# Side-chain preferences at a minibinder interface with an A/B barrel protein

The starting design was an 87-residue helical minibinder set against a stress-response A/B barrel domain-containing protein from Sordariomycetidae. Its first and fourth helices lay on a helical stretch of the target, and its C-terminal tail reached the strands.

Target sequence: MATPRIHRVTLFKLPDPEAQKKLLDAYETLGREQSKDGKPYLLYLCAGAATSPDMRAQGYTVAAKTEFASEEDVAFYDEQCAAHGALKKMSMTLGLAEKPLTMSFSGSPLIS

Starting design: GPFSAEELEVQFDFAEQLNKQGLLKQPDKTPEETANEIMDLFEKQHPDLAEKMYAYFDRQLRKQGGSSRMLQRLAIAYTFYNMIYFM

Co-folded model of the target and the binder:
Amino acid sequence: MATPRIHRVTLFKLPDPEAQKKLLDAYETLGREQSKDGKPYLLYLCAGAATSPDMRAQGYTVAAKTEFASEEDVAFYDEQCAAHGALKKMSMTLGLAEKPLTMSFSGSPLIS
Amino acid sequence: GPFSAEELEVQFDFAEQLNKQGLLKQPDKTPEETANEIMDLFEKQHPDLAEKMYAYFDRQLRKQGGSSRMLQRLAIAYTFYNMIYFM
Repeated sequence: MATPRIHRVTLFKLPDPEAQKKLLDAYETLGREQSKDGKPYLLYLCAGAATSPDMRAQGYTVAAKTEFASEEDVAFYDEQCAAHGALKKMSMTLGLAEKPLTMSFSGSPLIS
Repeated sequence: GPFSAEELEVQFDFAEQLNKQGLLKQPDKTPEETANEIMDLFEKQHPDLAEKMYAYFDRQLRKQGGSSRMLQRLAIAYTFYNMIYFM
């Protein structure tokens, strides 16, 4: 059986559509440039704007989903990944209404 | 927000410096000890920005029941931690 991945969901409150576009462009750059020891290490990366108005979203407008092979890779992403560092630095200027909501969890697909 | 893009980049670069130096996660220190170490360093490197950050958090904390330099330092140190760990 494959080892469960570590999943992370990150939710952003960015009311300005131009800021949303800049963040999504930066996530595309993260996807191209993420590297650990000269190799890509993220198992999955997806980011997108909310598809419709929804009061249940509580003002969050952009979501990102990231998957990692291990807690070691999560720590690398947070502390050492240059591509992720660049994304964080760019995001400081986007006018976030408040801190992103971030949650990590371990799991495998329940369906295929 | 209360800080310019340039000021936010300085804050982020300092948070990365703290991270590389192991100053953000110190399990053998209290939050107060960590915040004092961080802010002693920040004041030395960026005295004008430090005072601007102190003034901002002083105003926010007064809205919530009171401010002290220690509370301001704790809030600022948490801001640097968040710049590394909340994305």

All structures and effects on binding described here were computed, so they are plausible estimates and not measurements. Each variant was built on, and compared with, the best design so far, called the incumbent. Residues belong to the binder unless marked as the target's.

## The tail and the first helix

N19D/M83A/F86A/M87G altered Asn19, which hydrogen-bonded to the backbone of target Glu79; Met83, which rested on target Met92; Phe86, whose backbone bonded to target Thr102; and Met87, which lay among target Phe12, Leu87, Lys88 and Ser91. The change was predicted to be strongly affinity-reducing. No reliable pose emerged, perhaps because so much hydrophobic surface went at once.

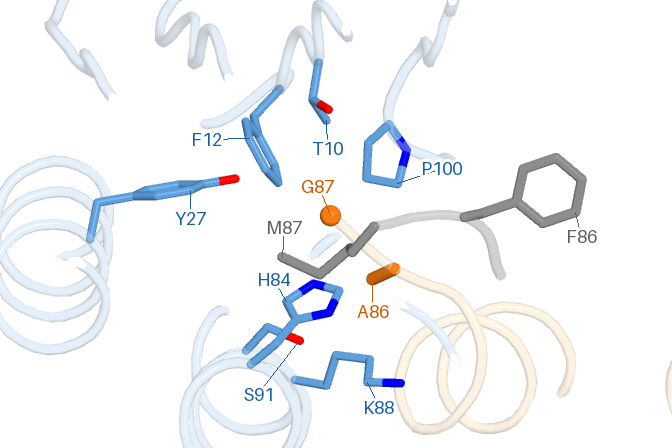
M87G and F86A, with old side chains in gray, new ones in orange, and target Thr10, Phe12, Tyr27, His84, Lys88, Ser91 and Pro100 in blue. Here and below, any dashes link polar atoms that lie close in one sampled model; the discussion ignores those that don't recur across predictions.

E9G/F12L replaced Glu9, which leaned on target Lys89, and Phe12, which covered target Gly85, Lys88, Lys89 and Met92. Weaker binding was computed. Gly9 made no lasting contact and Leu12 missed target Gly85, although Ile84 gained target Glu79. Reduced coverage and glycine's poor helix propensity may both have contributed.

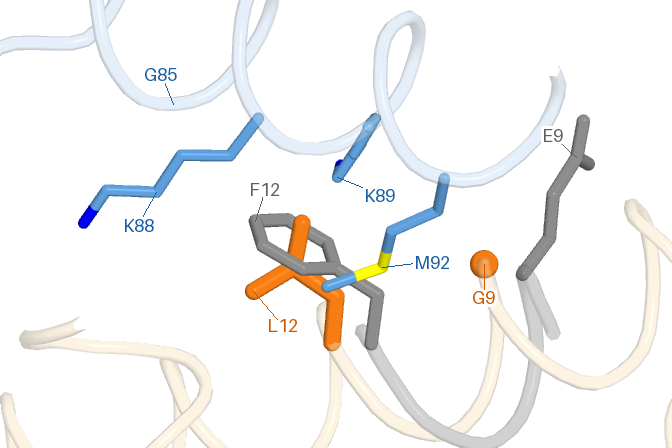
F12L and E9G beside target Gly85, Lys88, Lys89 and Met92.

A5H/D13Q/I84Y/M87V changed Met87 along with Ala5, which touched target Thr93; Asp13, salt-bridged to target Lys89; and Ile84, whose backbone bonded to target Lys88. Predicted engagement faded sharply. Tyr84 added contact with target Glu79, and Val87 met target Phe12, His84, Lys88 and Pro100. Gln13 lost the salt bridge, a possible cause, even though Glu9 took over the pairing.

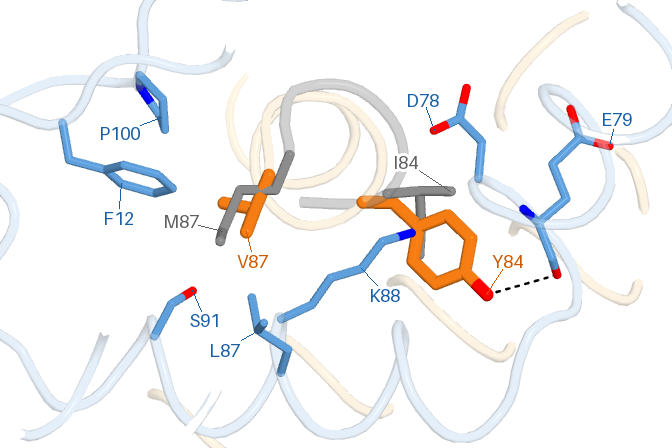
M87V and I84Y with target residues including Phe12, Glu79, Lys88 and Pro100.

A5I/F12W/M83W/F86W enlarged Ala5 at target Thr93, Phe12 and Met83 around target Met92, and Phe86 at target Thr102. The change was modelled as affinity-neutral and was not retained. The first three positions kept their partners, while Trp86 exchanged its backbone bond for packing against target Lys88, Ser91, Met92, Leu96 and Pro100. Glu9 left target Lys89, and gains and losses may have cancelled.

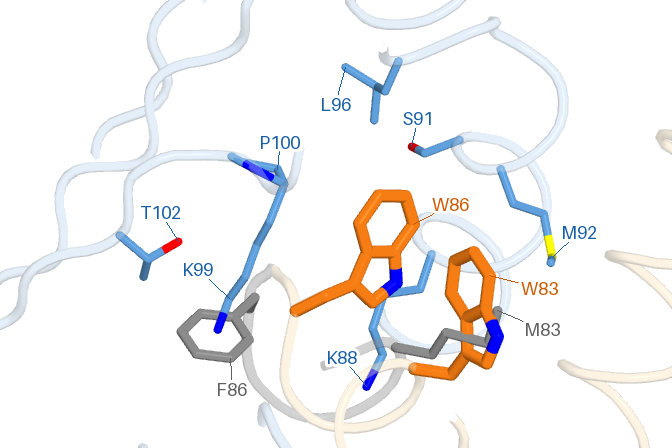
F86W and M83W near target Lys88, Ser91, Met92, Leu96, Lys99, Pro100 and Thr102.

I84L/M87K replaced two neighbors of target Lys88, of which Met87 also reached target Phe12. Computed binding was far weaker, with no dependable placement of the binder. A charged amine in methionine's largely nonpolar site was a plausible cause, though Leu84 could have contributed.

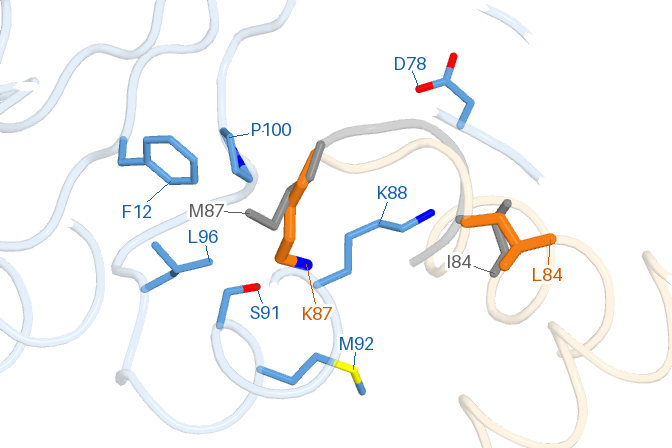
M87K and I84L with target residues including Phe12, Asp78, Lys88 and Leu96.

## Along the target's helical face

F12R/I84M exchanged the ring lying across target Lys88 and Lys89 and the isoleucine backbone-bonded to target Lys88. Engagement was expected to fall steeply, and the complex could not be modelled with confidence. Arginine probably suited the two adjacent lysines poorly.

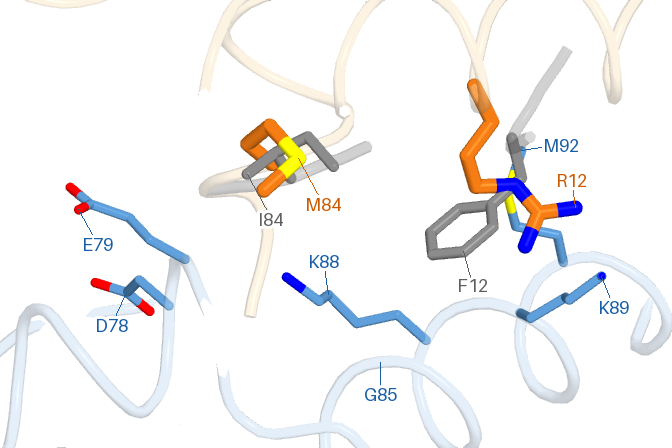
F12R and I84M near target Asp78, Glu79, Gly85, Lys88, Lys89 and Met92.

E9K/Y85R altered Glu9, beside target Lys89, and Tyr85, which lay against target Asp78 and Glu79 and hydrogen-bonded to the latter. In the modelled complex, this was a strongly affinity-reducing change. Arg85 formed a salt bridge with target Glu79, but Lys9 only grazed the target, and Phe86 traded its bond to target Thr102 for contact with target Met92. The new ion pair apparently could not offset lost ring packing or repulsion near target Lys89.

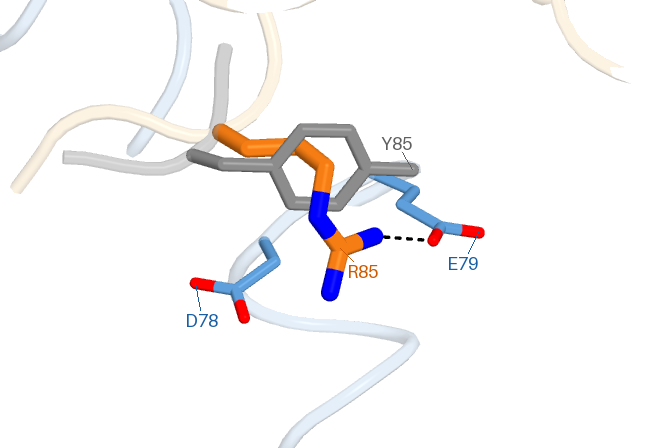
Y85R beside target Asp78 and Glu79.

L8D/E16I replaced Leu8, which sat against target Met92, and Glu16, which brushed target Gly85. The calculation gave weaker binding. Asp8 scarcely reached the methionine, and Ile16 had no stable partner, while Glu9 paired with target Lys89. A short carboxylate was probably poor cover for a nonpolar side chain.

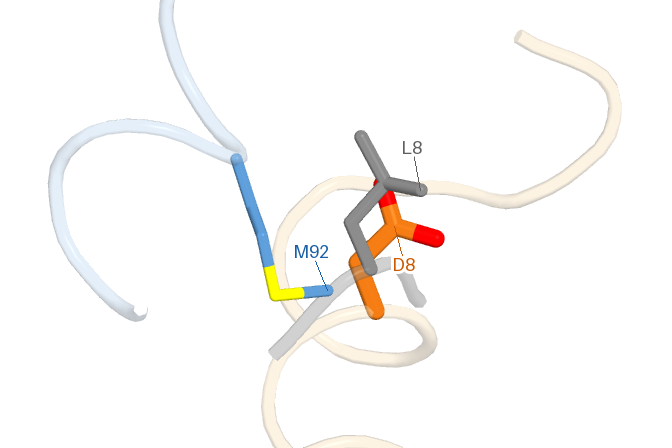
L8D beside target Met92.

F12I/E16L/I84R/F86S changed two residues near target Gly85 and the two whose backbones bonded to target Lys88 and Thr102. Predicted engagement dropped greatly. Without a credible pose, no contacts could explain the result, although loss of the Phe12 ring was one candidate.

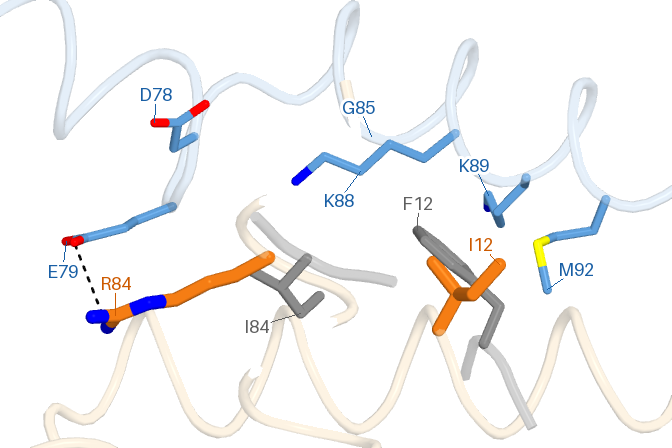
F12I and I84R with target Asp78, Glu79, Gly85, Lys88, Lys89 and Met92.

F12V/K25E altered the same ring on the target helix, together with Lys25, a loop residue at the fringe of target Glu79. The change was predicted to reduce affinity severely, and no trustworthy pose was found. Small, β-branched valine probably could not span the ring's site, and Glu25 may have repelled the target glutamate.

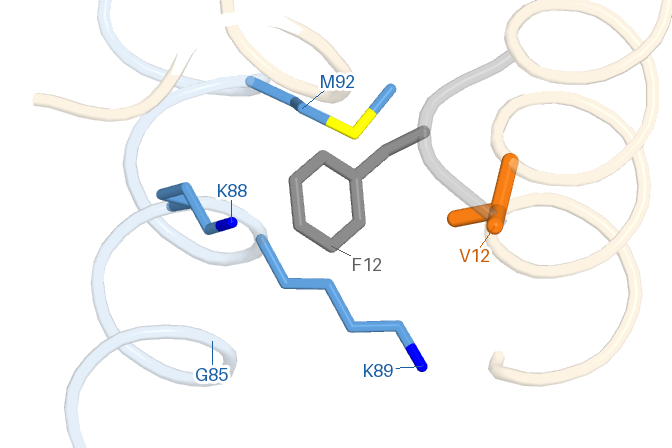
F12V facing target Gly85, Lys88, Lys89 and Met92.

D13K/I84T reversed the charge paired with target Lys89 and replaced the isoleucine bonded to target Lys88. Binding was computed to be weaker. Thr84 preserved the backbone bond, but Lys13 found no steady partner and Leu8 left target Met92. Glu9 again took up the salt bridge, seemingly an incomplete substitute for Asp13.

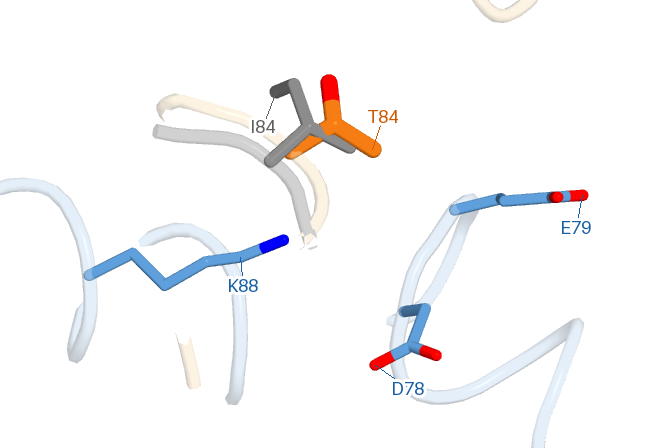
I84T near target Asp78, Glu79 and Lys88.

A5L/E16V changed Ala5, on target Thr93, and Glu16, marginally in contact with target Gly85. Engagement was expected to remain about steady, and the starting design stayed the incumbent. Leu5 still touched the threonine and Val16 made no persistent contact, suggesting that both positions were tolerant.

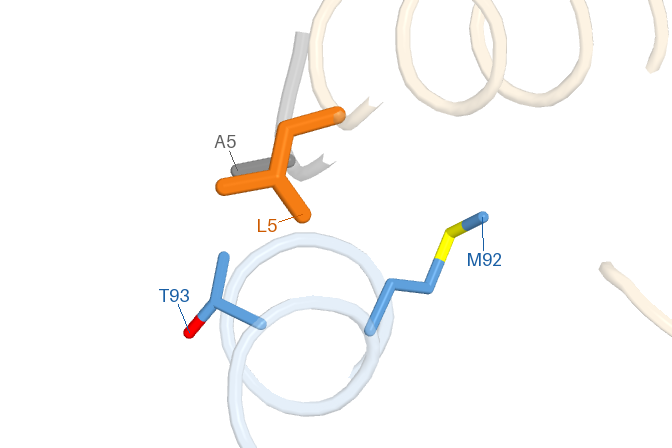
A5L beside target Met92 and Thr93.

## Between the target's helices and strands

L8R/M87I replaced Leu8, on target Met92, and Met87, among target Phe12, Leu87, Lys88 and Ser91. The change was predicted to be affinity-enhancing, and this variant became the incumbent. Arg8 still lay on the methionine, presumably through an aliphatic stem that aspartate lacked. Ile87 packed against target Phe12, Lys88 and Pro100 and made a backbone bond to target His84, while binder Phe12 left target Gly85. Val87 had shown the same contacts as Ile87, so these alone did not explain the gain.

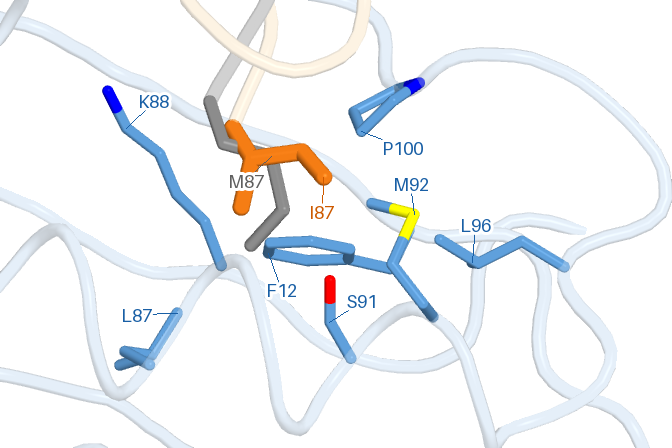
M87I among target Phe12, Leu87, Lys88, Ser91, Met92, Leu96 and Pro100.

D13N/I84E/F86R/I87S altered the new isoleucine, the Asp13 bridge to target Lys89, Ile84 at target Lys88, and Phe86, now touching target Lys99 as well as Thr102. Much weaker binding was computed, with no well-defined pose. Removing the bridging charge while making three hydrophobic residues polar may have loosened both ends of the interface.

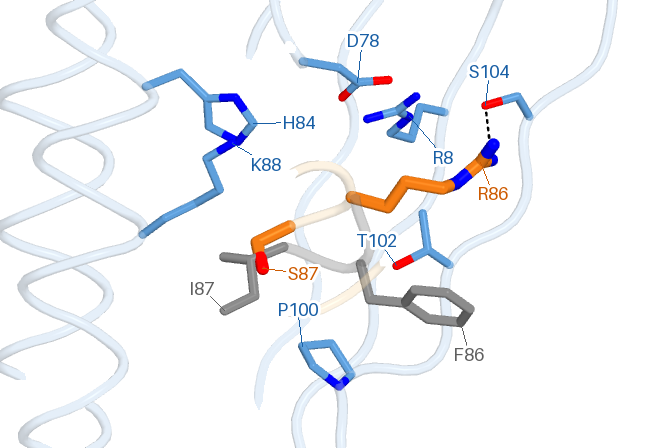
I87S and F86R with target residues including Arg8, His84, Lys88, Pro100 and Thr102.

N19M/I84Q replaced the hydrogen-bond partners of target Glu79 and Lys88. Modelled engagement faded. Gln84 kept its backbone bond and Glu9 paired with target Lys89, but Met19 offered target Glu79 only packing. The missing hydrogen bond may have mattered, as may the withdrawal of Arg8 from target Met92 and Ile87 from target Lys88.

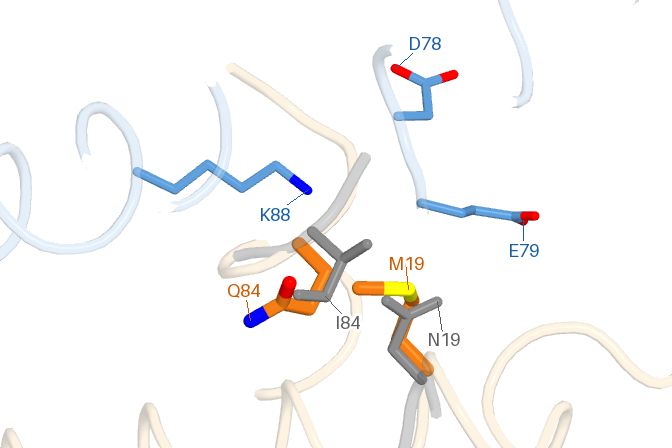
N19M and I84Q near target Asp78, Glu79 and Lys88.

Q60E/Y78D/F86G/I87M changed Gln60, which had no stable target contact; Tyr78 and Phe86, both against target Lys99; and Ile87, beside target Phe12. The prediction was enhanced affinity, and all four changes were carried forward. Binder Asp78 formed a salt bridge with target Lys99, Gly86 kept the bond to target Thr102, and Glu60 remained unengaged. Met87 packed against target Phe12, Lys88, Ser91 and Pro100, with backbone bonds to target Arg8 and Thr10. The ion pair may have helped, as may a more flexible tail.

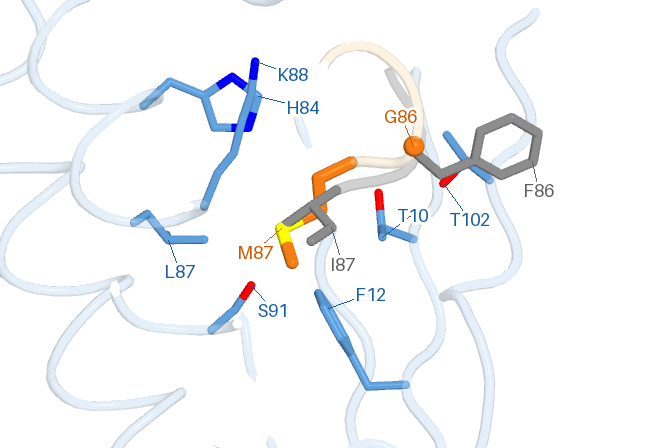
I87M and F86G with target Thr10, Phe12, His84, Leu87, Lys88, Ser91 and Thr102.

## The first helix around target Lys89 and Met92

E9L/N82S replaced Glu9, by now only skimming target Thr93, and Asn82, which rested on target Lys99. Tighter binding was computed, and both changes entered the incumbent. Leu9 packed against target Lys89 and Thr93, whereas Ser82 hardly reached its lysine. Added nonpolar contact was a likely reason, although neither change was tested alone.

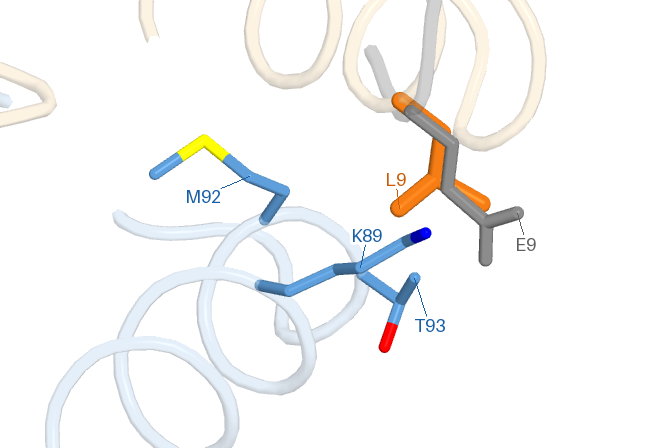
E9L beside target Lys89, Met92 and Thr93.

R8A/F12I altered Arg8, on target Met92, and Phe12, across target Lys88, Lys89 and Met92. Predicted engagement faded sharply. Both new residues kept those partners, but Met87 lost target Phe12 and Ser91. Smaller side chains on the first helix may therefore have changed how the tail was seated.

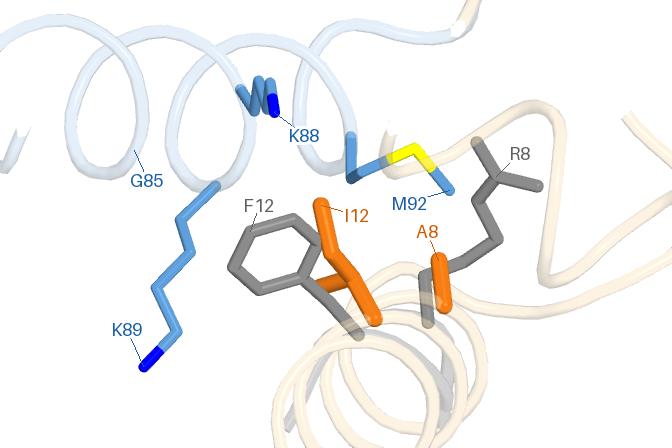
F12I and R8A facing target Gly85, Lys88, Lys89 and Met92.

## The interface as a whole

The best design carried L8R/E9L/Q60E/Y78D/N82S/F86G, with position 87 back at methionine. Its interface was confidently modelled, and its predicted binding ranked far above that of the start.

Final design: GPFSAEERLVQFDFAEQLNKQGLLKQPDKTPEETANEIMDLFEKQHPDLAEKMYAYFDRELRKQGGSSRMLQRLAIADTFYSMIYGM

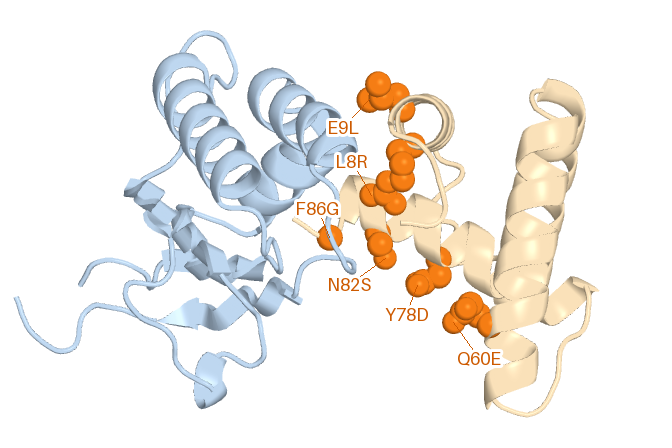
The whole final complex, with the target in pale blue, the binder in pale orange and side chains differing from the start as orange spheres.

Because every variant combined changes, individual preferences remained inferences. On the first helix, the predictions favored an aromatic ring at position 12, a long side chain at 8 over target Met92, leucine at 9, and Asp13 paired with target Lys89. Around target Glu79, they favored the hydrogen bonds of Asn19 and Tyr85. Toward the strands, they favored an acid at 78 opposite target Lys99 and hydrophobic methionine or isoleucine at 87. Position 86 could bond to target Thr102 without a side chain, and positions 5 and 16 appeared permissive.

Every variant that replaced Ile84 fared worse, so keeping it was the cautious choice. The predictions also argued against aliphatic or charged replacements for Phe12, short side chains at 8, loss of the acid at 13, and glycine or polar residues at 87.